Designing a minibinder against the transcriptional activator AllS

The site on the HTH-type transcriptional activator AllS posed a problem of mixed chemistry. Built largely from loops, it placed arginines and a glutamate among prolines, aromatic rings and exposed backbone. A binder had to cover the nonpolar surfaces while offering partners to polar groups that would otherwise be content in water.

Target sequence: MFDPETLRTFIAVAETGSFSKAAERLCKTTATISYRIKLLEENTGVALFFRTTRSVTLTAAGEHLLSQARDWLSWLESMPSELQQVNDGVERQVNIVINNLLYNPQAVAQLLAWLNERYPFTQFHISRQIYMGVWDSLLYEGFSLAIGVTGTEALANTFSLDPLGSVQWRFVMAADHPLANVEEPLTEAQLRRFPAVNIEDSARTLTKRVAWRLPGQKEIIVPDMETKIAAHLAGVGIGFLPKSLCQSMIDNQQLVSRVIPTMRPPSPLSLAWRKFGSGKAVEDIVTLFTQRRPEISGFLEIFGNPRS

Starting binder, 67 residues: SEEEEIRRIARDLLKMIETGYTMQSDFDLTPENISEIIQYSIKEFLKEFNLTKEEFLEILKEIKEEQ

This is the structural model for those sequences.
């Protein structure tokens, strides 16, 4: 009833408004096209076209069928390729979580373009998380891969890690901040008088990471790195930024970098994936990262220097 | 007031002391680094407000009893 040849015939008549034009388009006789449509209308028990002396137009049933038939034909024609990919161990869905520090929209788009070309039947889901929220996604949300887990050791034996690099930190304030020219060393009493601007850890199950904040210091929580940077530029508060995200602003005298008693050491980030049960798409992503391929280089810009 | 400021800072220091061994701070800090940070913050607090160690411990005891 709804075989591909019949669906193609129906769509061609609907789009051209003419049995003879549909026949020409499909390289068939008008009699063949007319017969197939007549059979379809008989088998469904409804008229799909109104026929006038000037044109062929869709009935309401015909309009409904047209909207469905395009999707059905597309799905039918793609099924052999989809079955081959499933047989070859390609995942049907891959959930990727990305550390906010590594999140680069252009890098995400470049990776997705590469993946979609090779894995057209895999659904990709991208999530952006903060600190332990990245581990939370792997451990409790069923995510397949994480770009930028915190630390150098897996929280569970079921995950493999590949080091990506370490984030270098700068303690910053606006260039016109009251502390900008105060003689070092800066004291906790001096620093505490101004708000710390932080991004809250997004973990829902794991314990959230504690950001830099002195005892008794006001904390201002913002949702993302872009807002945190803007807040520091506007003189709203003080805190740590990744060197790679703020160095140009320091060089241009929009921010100043200062030394404080408790400087933040470099923060290592790793790629993480399941040791067992990963499919071909995850394996290919891991290979892109372990080989430092150009397709993923944008994720690594946070570390400041390309590998040499 | 100064007393309110002292108690606000002391509450945060007590929390840091009580959670220091189990605190899930930045993974790039060792337990030794965490201990040094806490000890430094206590030292600077005592210096800032001219408190003795004994006075500090009494403030912490009072805060803990309020909880």

All structures and effects on binding were computed rather than measured, reflecting a model's judgment of each interface. Each trial made substitutions in the template, meaning the best binder so far.

Trial 1. The substitutions p.Asp26Glu and p.Ser41Asn changed a loop aspartate that formed salt bridges with target Arg209 and Arg264, and a helix 2 serine that hydrogen-bonded to target Glu188. With this pair, the binder was expected to bind less tightly, and the template stayed. The variant could not be placed reliably. Longer side chains may have misaligned the polar contacts, but neither change was tested alone.

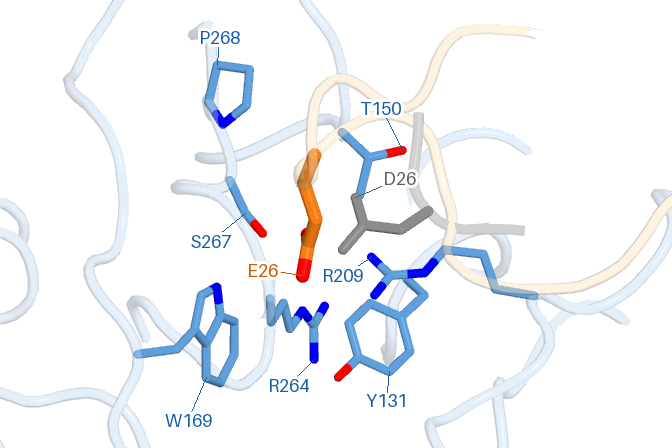
The p.Asp26Glu variant laid onto the template's pose near target Arg209 and Arg264, with the old side chain gray, the new one orange and target residues blue. Each close-up shows one of several predicted models, with close polar atoms joined by dashes; the text follows the consensus of the predictions, so the two can differ.

Trial 2. The substitution p.Glu44Gln neutralized a helix 2 glutamate that only grazed target Thr187. The variant was predicted to bind worse and was dropped. Its pose was uncertain, and so faint an original contact did not explain the loss. Since glutamine nearly matches glutamate in shape, the charge may have mattered.

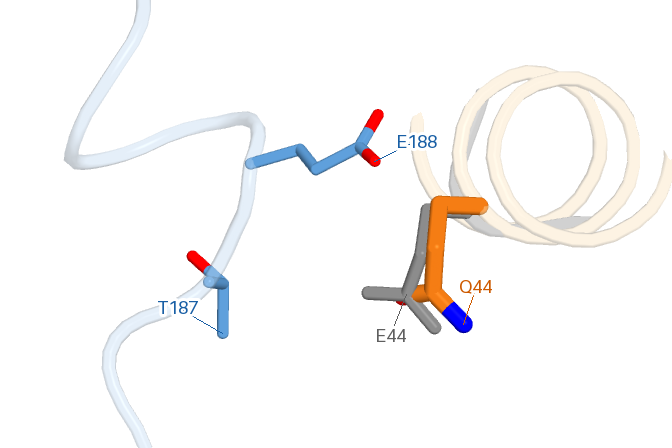
The p.Glu44Gln substitution beside target Thr187 and Glu188.

Trial 3. The pair p.Asp28Glu and p.Ser41His replaced a loop aspartate that hydrogen-bonded to target Ser267 and lay against Pro268, along with the serine that bonded to target Glu188. For this binder, the pair was predicted to help binding, and it entered the template. The pose shifted, and binder His41 kept the hydrogen bond while also reaching target Pro215. Binder Glu44 settled against target Glu188, although binder Leu29 left target Pro265 and the new Glu28 had no lasting partner. A ring able both to hydrogen-bond and to cover proline plausibly suited this spot, but its contribution was not isolated.

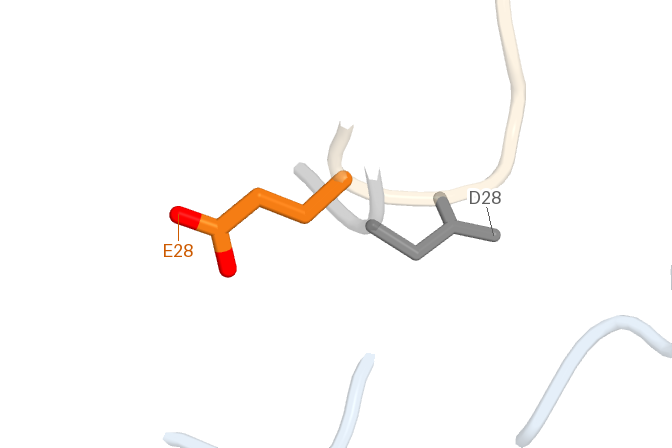
The p.Asp28Glu substitution, with the old binder laid onto the new pose and no target residue near enough to draw.

Trial 4. In helix 1, p.Leu13Pro and p.Met16Leu altered residues that both rested on target Pro215. Predicted affinity fell far below that of the template, which was kept. No dependable pose emerged. Proline lacks the backbone amide hydrogen that a helix needs, making it the likelier culprit, though the leucine could have contributed.

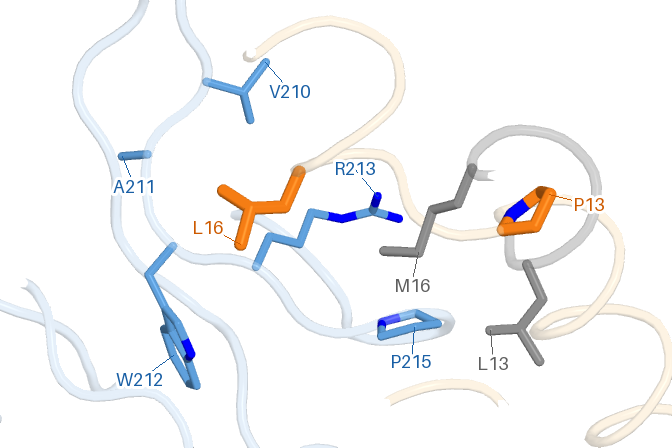
The p.Leu13Pro and p.Met16Leu variant laid onto the template's pose near target Trp212, Arg213 and Pro215.

Trial 5. The substitution p.Glu5Met replaced a helix 1 glutamate at the fringe of target Arg192. This binder was expected to bind about as avidly as the template, and the change was not carried forward. The methionine lay against the arginine, so added nonpolar contact may simply have offset a lost charge attraction.

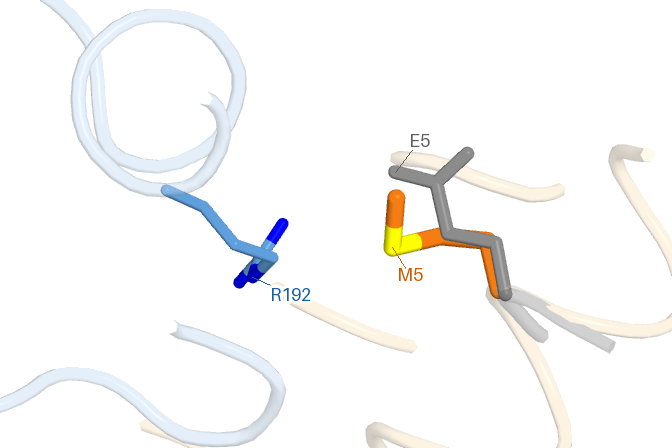
The p.Glu5Met substitution beside target Arg192.

Trial 6. Also in helix 1, p.Arg8His and p.Ile9Thr changed an arginine that touched target Gly216 and hydrogen-bonded to its backbone, and an isoleucine lying against target Arg192 and Pro215. With these substitutions, the binder was expected to bind less tightly, so the template stood. Binder His8 still touched target Gly216 but made no hydrogen bond, while binder Thr9 met target Pro215 and Gly216 but lost Arg192. Those losses apparently outweighed a new salt bridge from binder Glu5 to target Arg193.

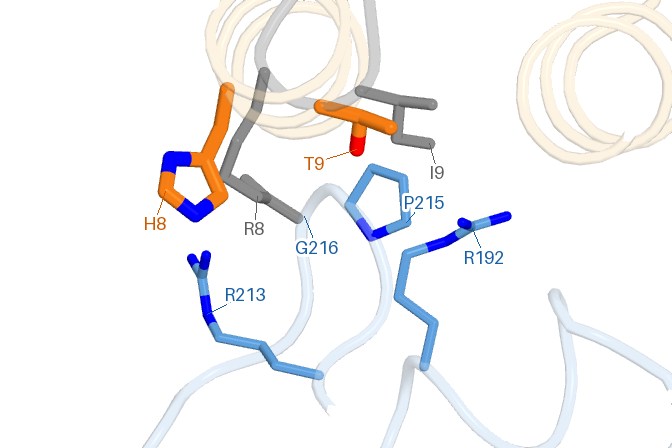
The p.Arg8His and p.Ile9Thr substitutions with target Arg192, Arg213, Pro215 and Gly216.

Trial 7. In the binder's loop, p.Tyr21Leu replaced a tyrosine with no persistent target contact, and p.Met23Asp replaced a methionine resting on target Thr207. The variant was predicted to bind better and was kept as the template. In a shifted pose, binder Leu21 met target Val210, while binder Asp23 lay against target Trp212 and hydrogen-bonded to Thr262. Either the hydrophobic pairing or the new polar anchor could have supplied the gain.

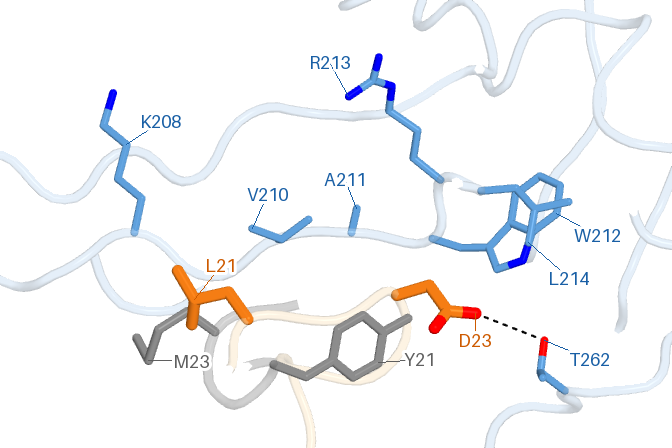
The p.Tyr21Leu and p.Met23Asp substitutions near target Val210, Trp212 and Thr262, with the old binder laid onto the new pose.

Trial 8. The pair p.Phe27Val and p.Glu48Asn changed a loop phenylalanine lying on target Arg264 and Pro265, and a helix 2 glutamate that touched target Ala189 and formed a salt bridge with Arg192. For this binder, the pair was predicted to hinder binding severely, and it was discarded. The model found no trustworthy arrangement for the complex. Removing a broad ring and a charge together probably weakened separate parts of the interface.

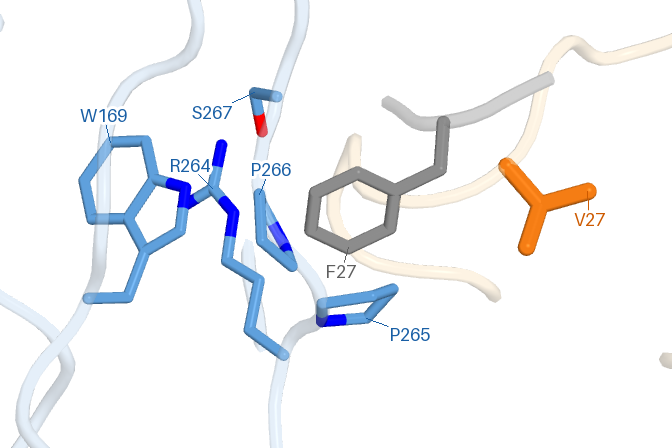
The p.Phe27Val substitution among target Trp169, Arg264, Pro265 and Ser267.

Trial 9. The loop substitutions p.Thr22Val and p.Asp26Ala replaced a threonine that skimmed target Val210, and an aspartate that touched target Tyr131 and paired with Arg264. Predicted affinity improved over the template, and both were carried forward. The new side chains made only glancing contacts, but their neighbours rearranged. Binder Asp23 gave up its hydrogen bond to target Thr262, touched Ala211 and took over the salt bridge with Arg264. Binder Gln24 gained a backbone hydrogen bond with target Arg209, while binder Glu28 lost its bond to the backbone of target Thr152. A small, neutral residue at position 26 may have let the loop seat better, although the valine's share remained unknown.

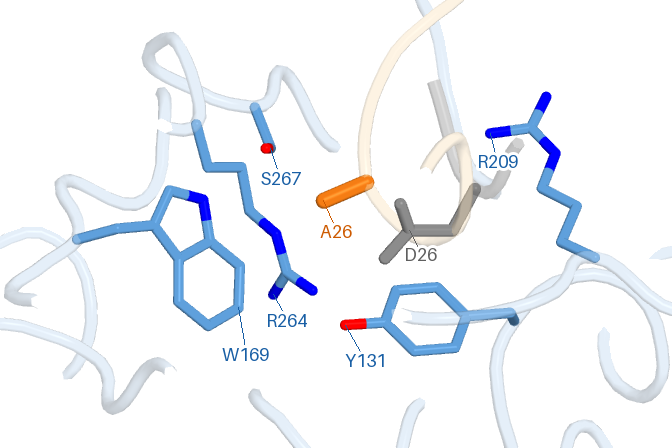
The p.Asp26Ala substitution near target Tyr131, Trp169, Arg209 and Arg264, with the old binder laid onto the new pose.

Trial 10. The single substitution p.Glu48Ile put a branched hydrocarbon in place of the glutamate that touched target Ala189 and paired with Arg192. This binder was expected to bind far less avidly than the template and was set aside. The isoleucine kept the alanine contact but could not form the salt bridge, and binder Glu28 came near the like-charged target Glu153. With no accompanying substitution, this was the clearest evidence that position 48 mattered, most likely through its charge.

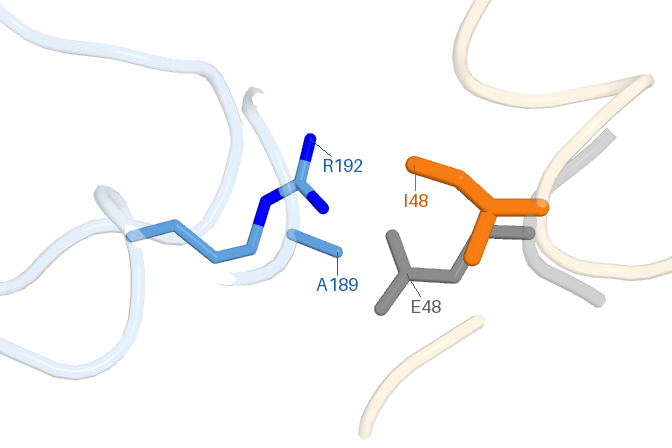
The p.Glu48Ile substitution beside target Ala189 and Arg192.

Trial 11. The substitutions p.Asp12Asn and p.Glu44Arg removed an acid from each of helices 1 and 2. Binder Asp12 had formed a salt bridge with target Arg213, touched Pro215 and hydrogen-bonded to the Gly216 backbone, while binder Glu44 had leaned on target Glu188. With both changes, the binder was expected to bind much less tightly, and the template was retained. The pose was too uncertain to read. A shift toward positive charge plausibly suited this arginine-rich surface poorly.

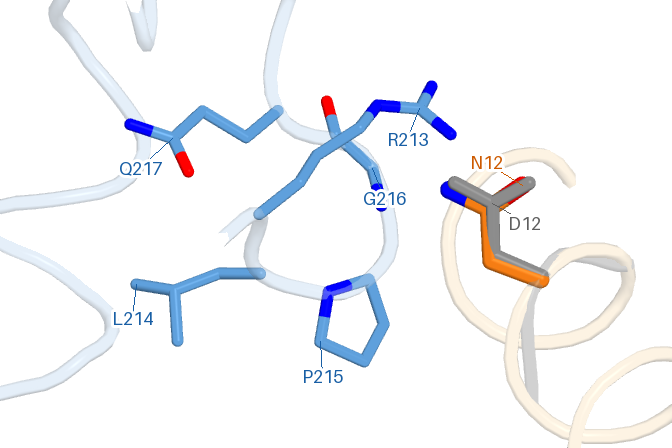
The p.Asp12Asn variant laid onto the template's pose near target Arg213, Pro215 and Gly216.

Trial 12. The pair p.Met16Val and p.Ser25Phe changed the methionine on target Pro215 and a loop serine that touched target Tyr131 and hydrogen-bonded to Arg264. The variant was modelled as binding worse and was dropped. Binder Val16 no longer held contact with the target. Binder Phe25 lay against target Tyr131 and Arg264 and made a backbone hydrogen bond with Ser267, but the bond to the arginine was gone. The added bulk apparently did not repay the lost contacts.

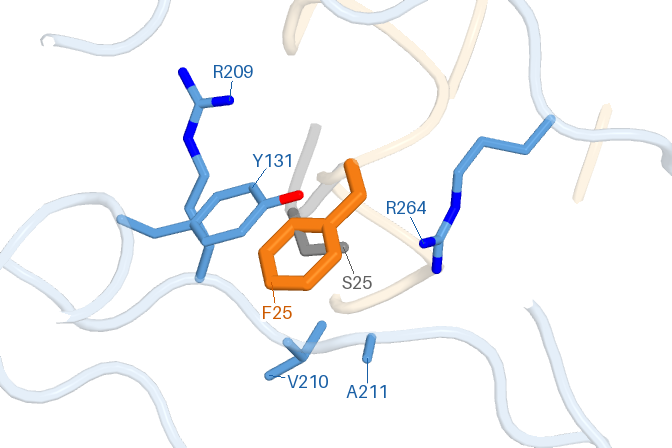
The p.Ser25Phe substitution among target Tyr131, Val210, Ala211 and Arg264.

Trial 13. The substitutions p.Arg8Leu and p.Glu48Trp replaced an arginine that only brushed target Gly216 in this template, and the glutamate beside target Ala189 and Arg192. For this binder, they were predicted to hinder binding greatly, and neither was kept. Binder Leu8 and Ile9 both met target Gly216, but binder Tyr40 lost target Pro261, and the tryptophan touched only target Ala189. As in trial 10, the missing salt bridge was the likeliest cause.

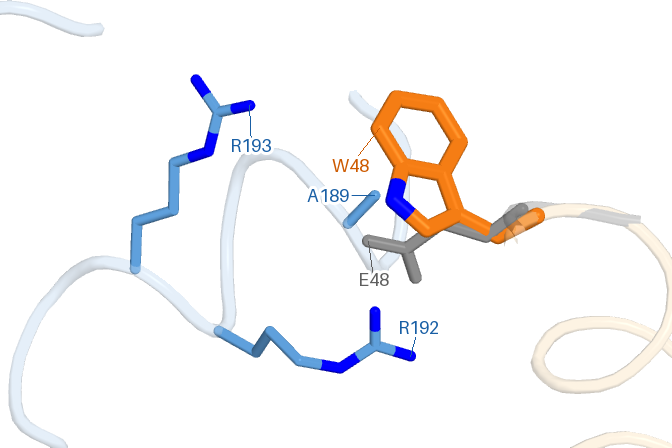
The p.Glu48Trp substitution with target Ala189, Arg192 and Arg193.

Trial 14. The substitution p.Asn33Gln lengthened a helix 2 residue that had no consistent contact with the target. Computed affinity improved, and the variant became the template. The glutamine found no stable partner either, and binder Gln24 stopped resting against target Arg209, so the contacts did not explain the gain. Glutamine favors helices more than asparagine does, which may have steadied the binder.

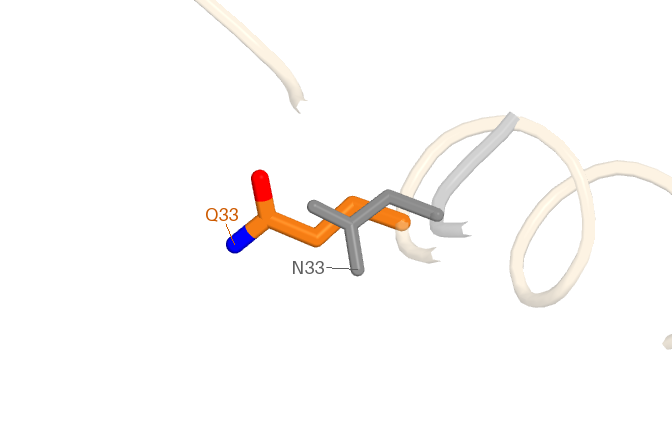
The p.Asn33Gln substitution, with no target residue near enough to draw.

Trial 15. The pair p.Asp23Glu and p.Glu44Ser changed the aspartate that touched target Ala211 and Trp212 and paired with Arg264, and the glutamate against target Glu188. This binder was expected to bind less avidly than the template, which stayed. Binder Glu23 kept only the tryptophan contact, and binder Ser44 scarcely reached target Glu188. Binder Gln24 and Ser25 lost backbone hydrogen bonds with target Arg209 and Val210, respectively, and that serine also left target Tyr131. The longer acid may have unseated the loop, though trial 2 suggested that changing position 44 could carry its own cost.

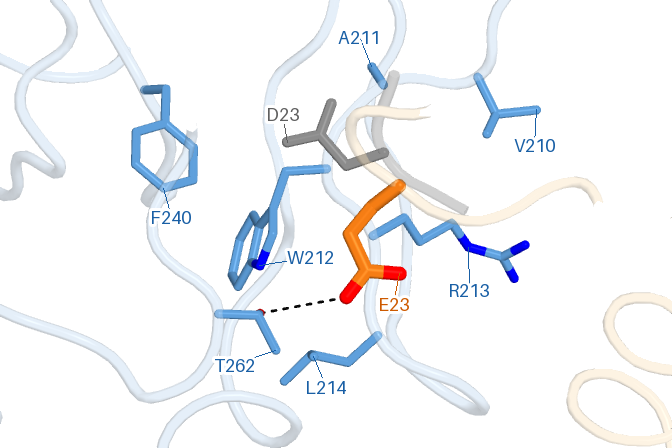
The p.Asp23Glu substitution near target Val210, Ala211, Trp212 and Thr262.

Trial 16. The substitutions p.Phe27Arg and p.Lys43Pro replaced the phenylalanine that covered target Arg264, Pro265 and Ser267 and made a backbone hydrogen bond with Arg209, and a helix 2 lysine without a regular target partner. The variant was predicted to bind far worse and was dropped. Its placement remained unresolved. A positive charge among arginines and a proline within a helix were both plausible causes.

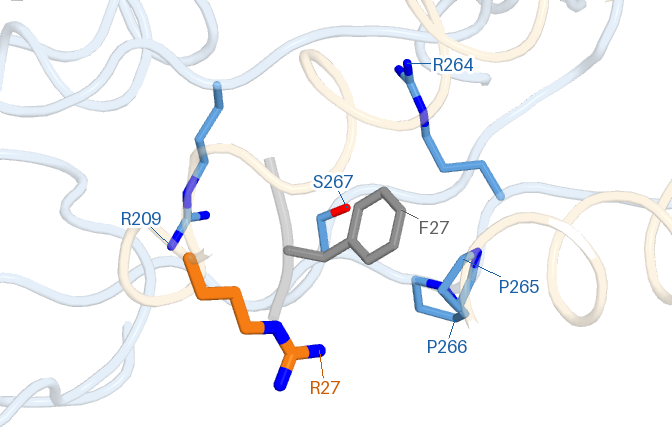
The p.Phe27Arg variant laid onto the template's pose near target Arg209, Arg264 and Pro265.

The best design was the template from trial 14, carrying p.Tyr21Leu, p.Thr22Val, p.Met23Asp, p.Asp26Ala, p.Asp28Glu, p.Asn33Gln and p.Ser41His. It was predicted to bind far better than the starting binder, and its interface was modelled with confidence.

Final binder sequence: SEEEEIRRIARDLLKMIETGLVDQSAFELTPEQISEIIQYHIKEFLKEFNLTKEEFLEILKEIKEEQ

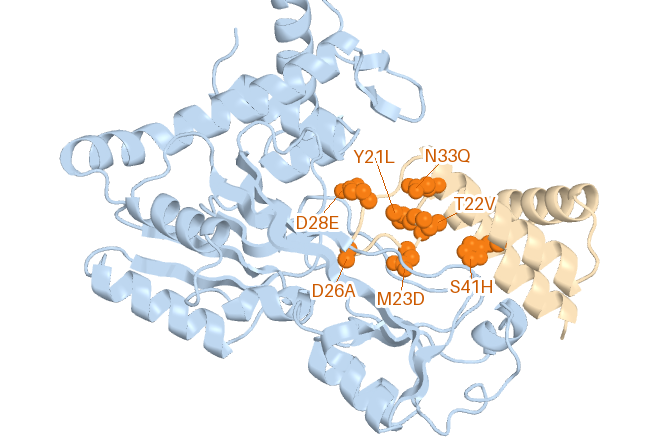
The whole final complex, with the target pale blue, the binder pale orange and side chains that differ from the start as orange spheres.

Overall, the predictions favored acidic side chains facing the target's arginines. The strongest case was binder Glu48 opposite target Arg192. Binder Asp12, Asp23 and Glu28 paired with target Arg213, Arg264 and Arg209, respectively, although these positions were only ever changed alongside others. Around target Pro215, the favored design offered nonpolar cover from binder Ile9, Leu13 and Met16, joined by His41, which also hydrogen-bonded to target Glu188. Nearby, binder Arg8 donated a hydrogen bond to the backbone of target Gly216.

In the binder's loop, the predictions favored a leucine at 21 against target Val210, compact residues at 23, 25 and 26 that appeared to leave room for backbone hydrogen bonds, and an aromatic ring at 27 over target Arg264 and Pro265. They disfavored removing the acids at binder positions 44 and 48. On the less direct evidence of paired substitutions, they also disfavored prolines within helices, added positive charge, longer acids at 23 or 26, and smaller side chains in place of the nonpolar residues around target Pro215.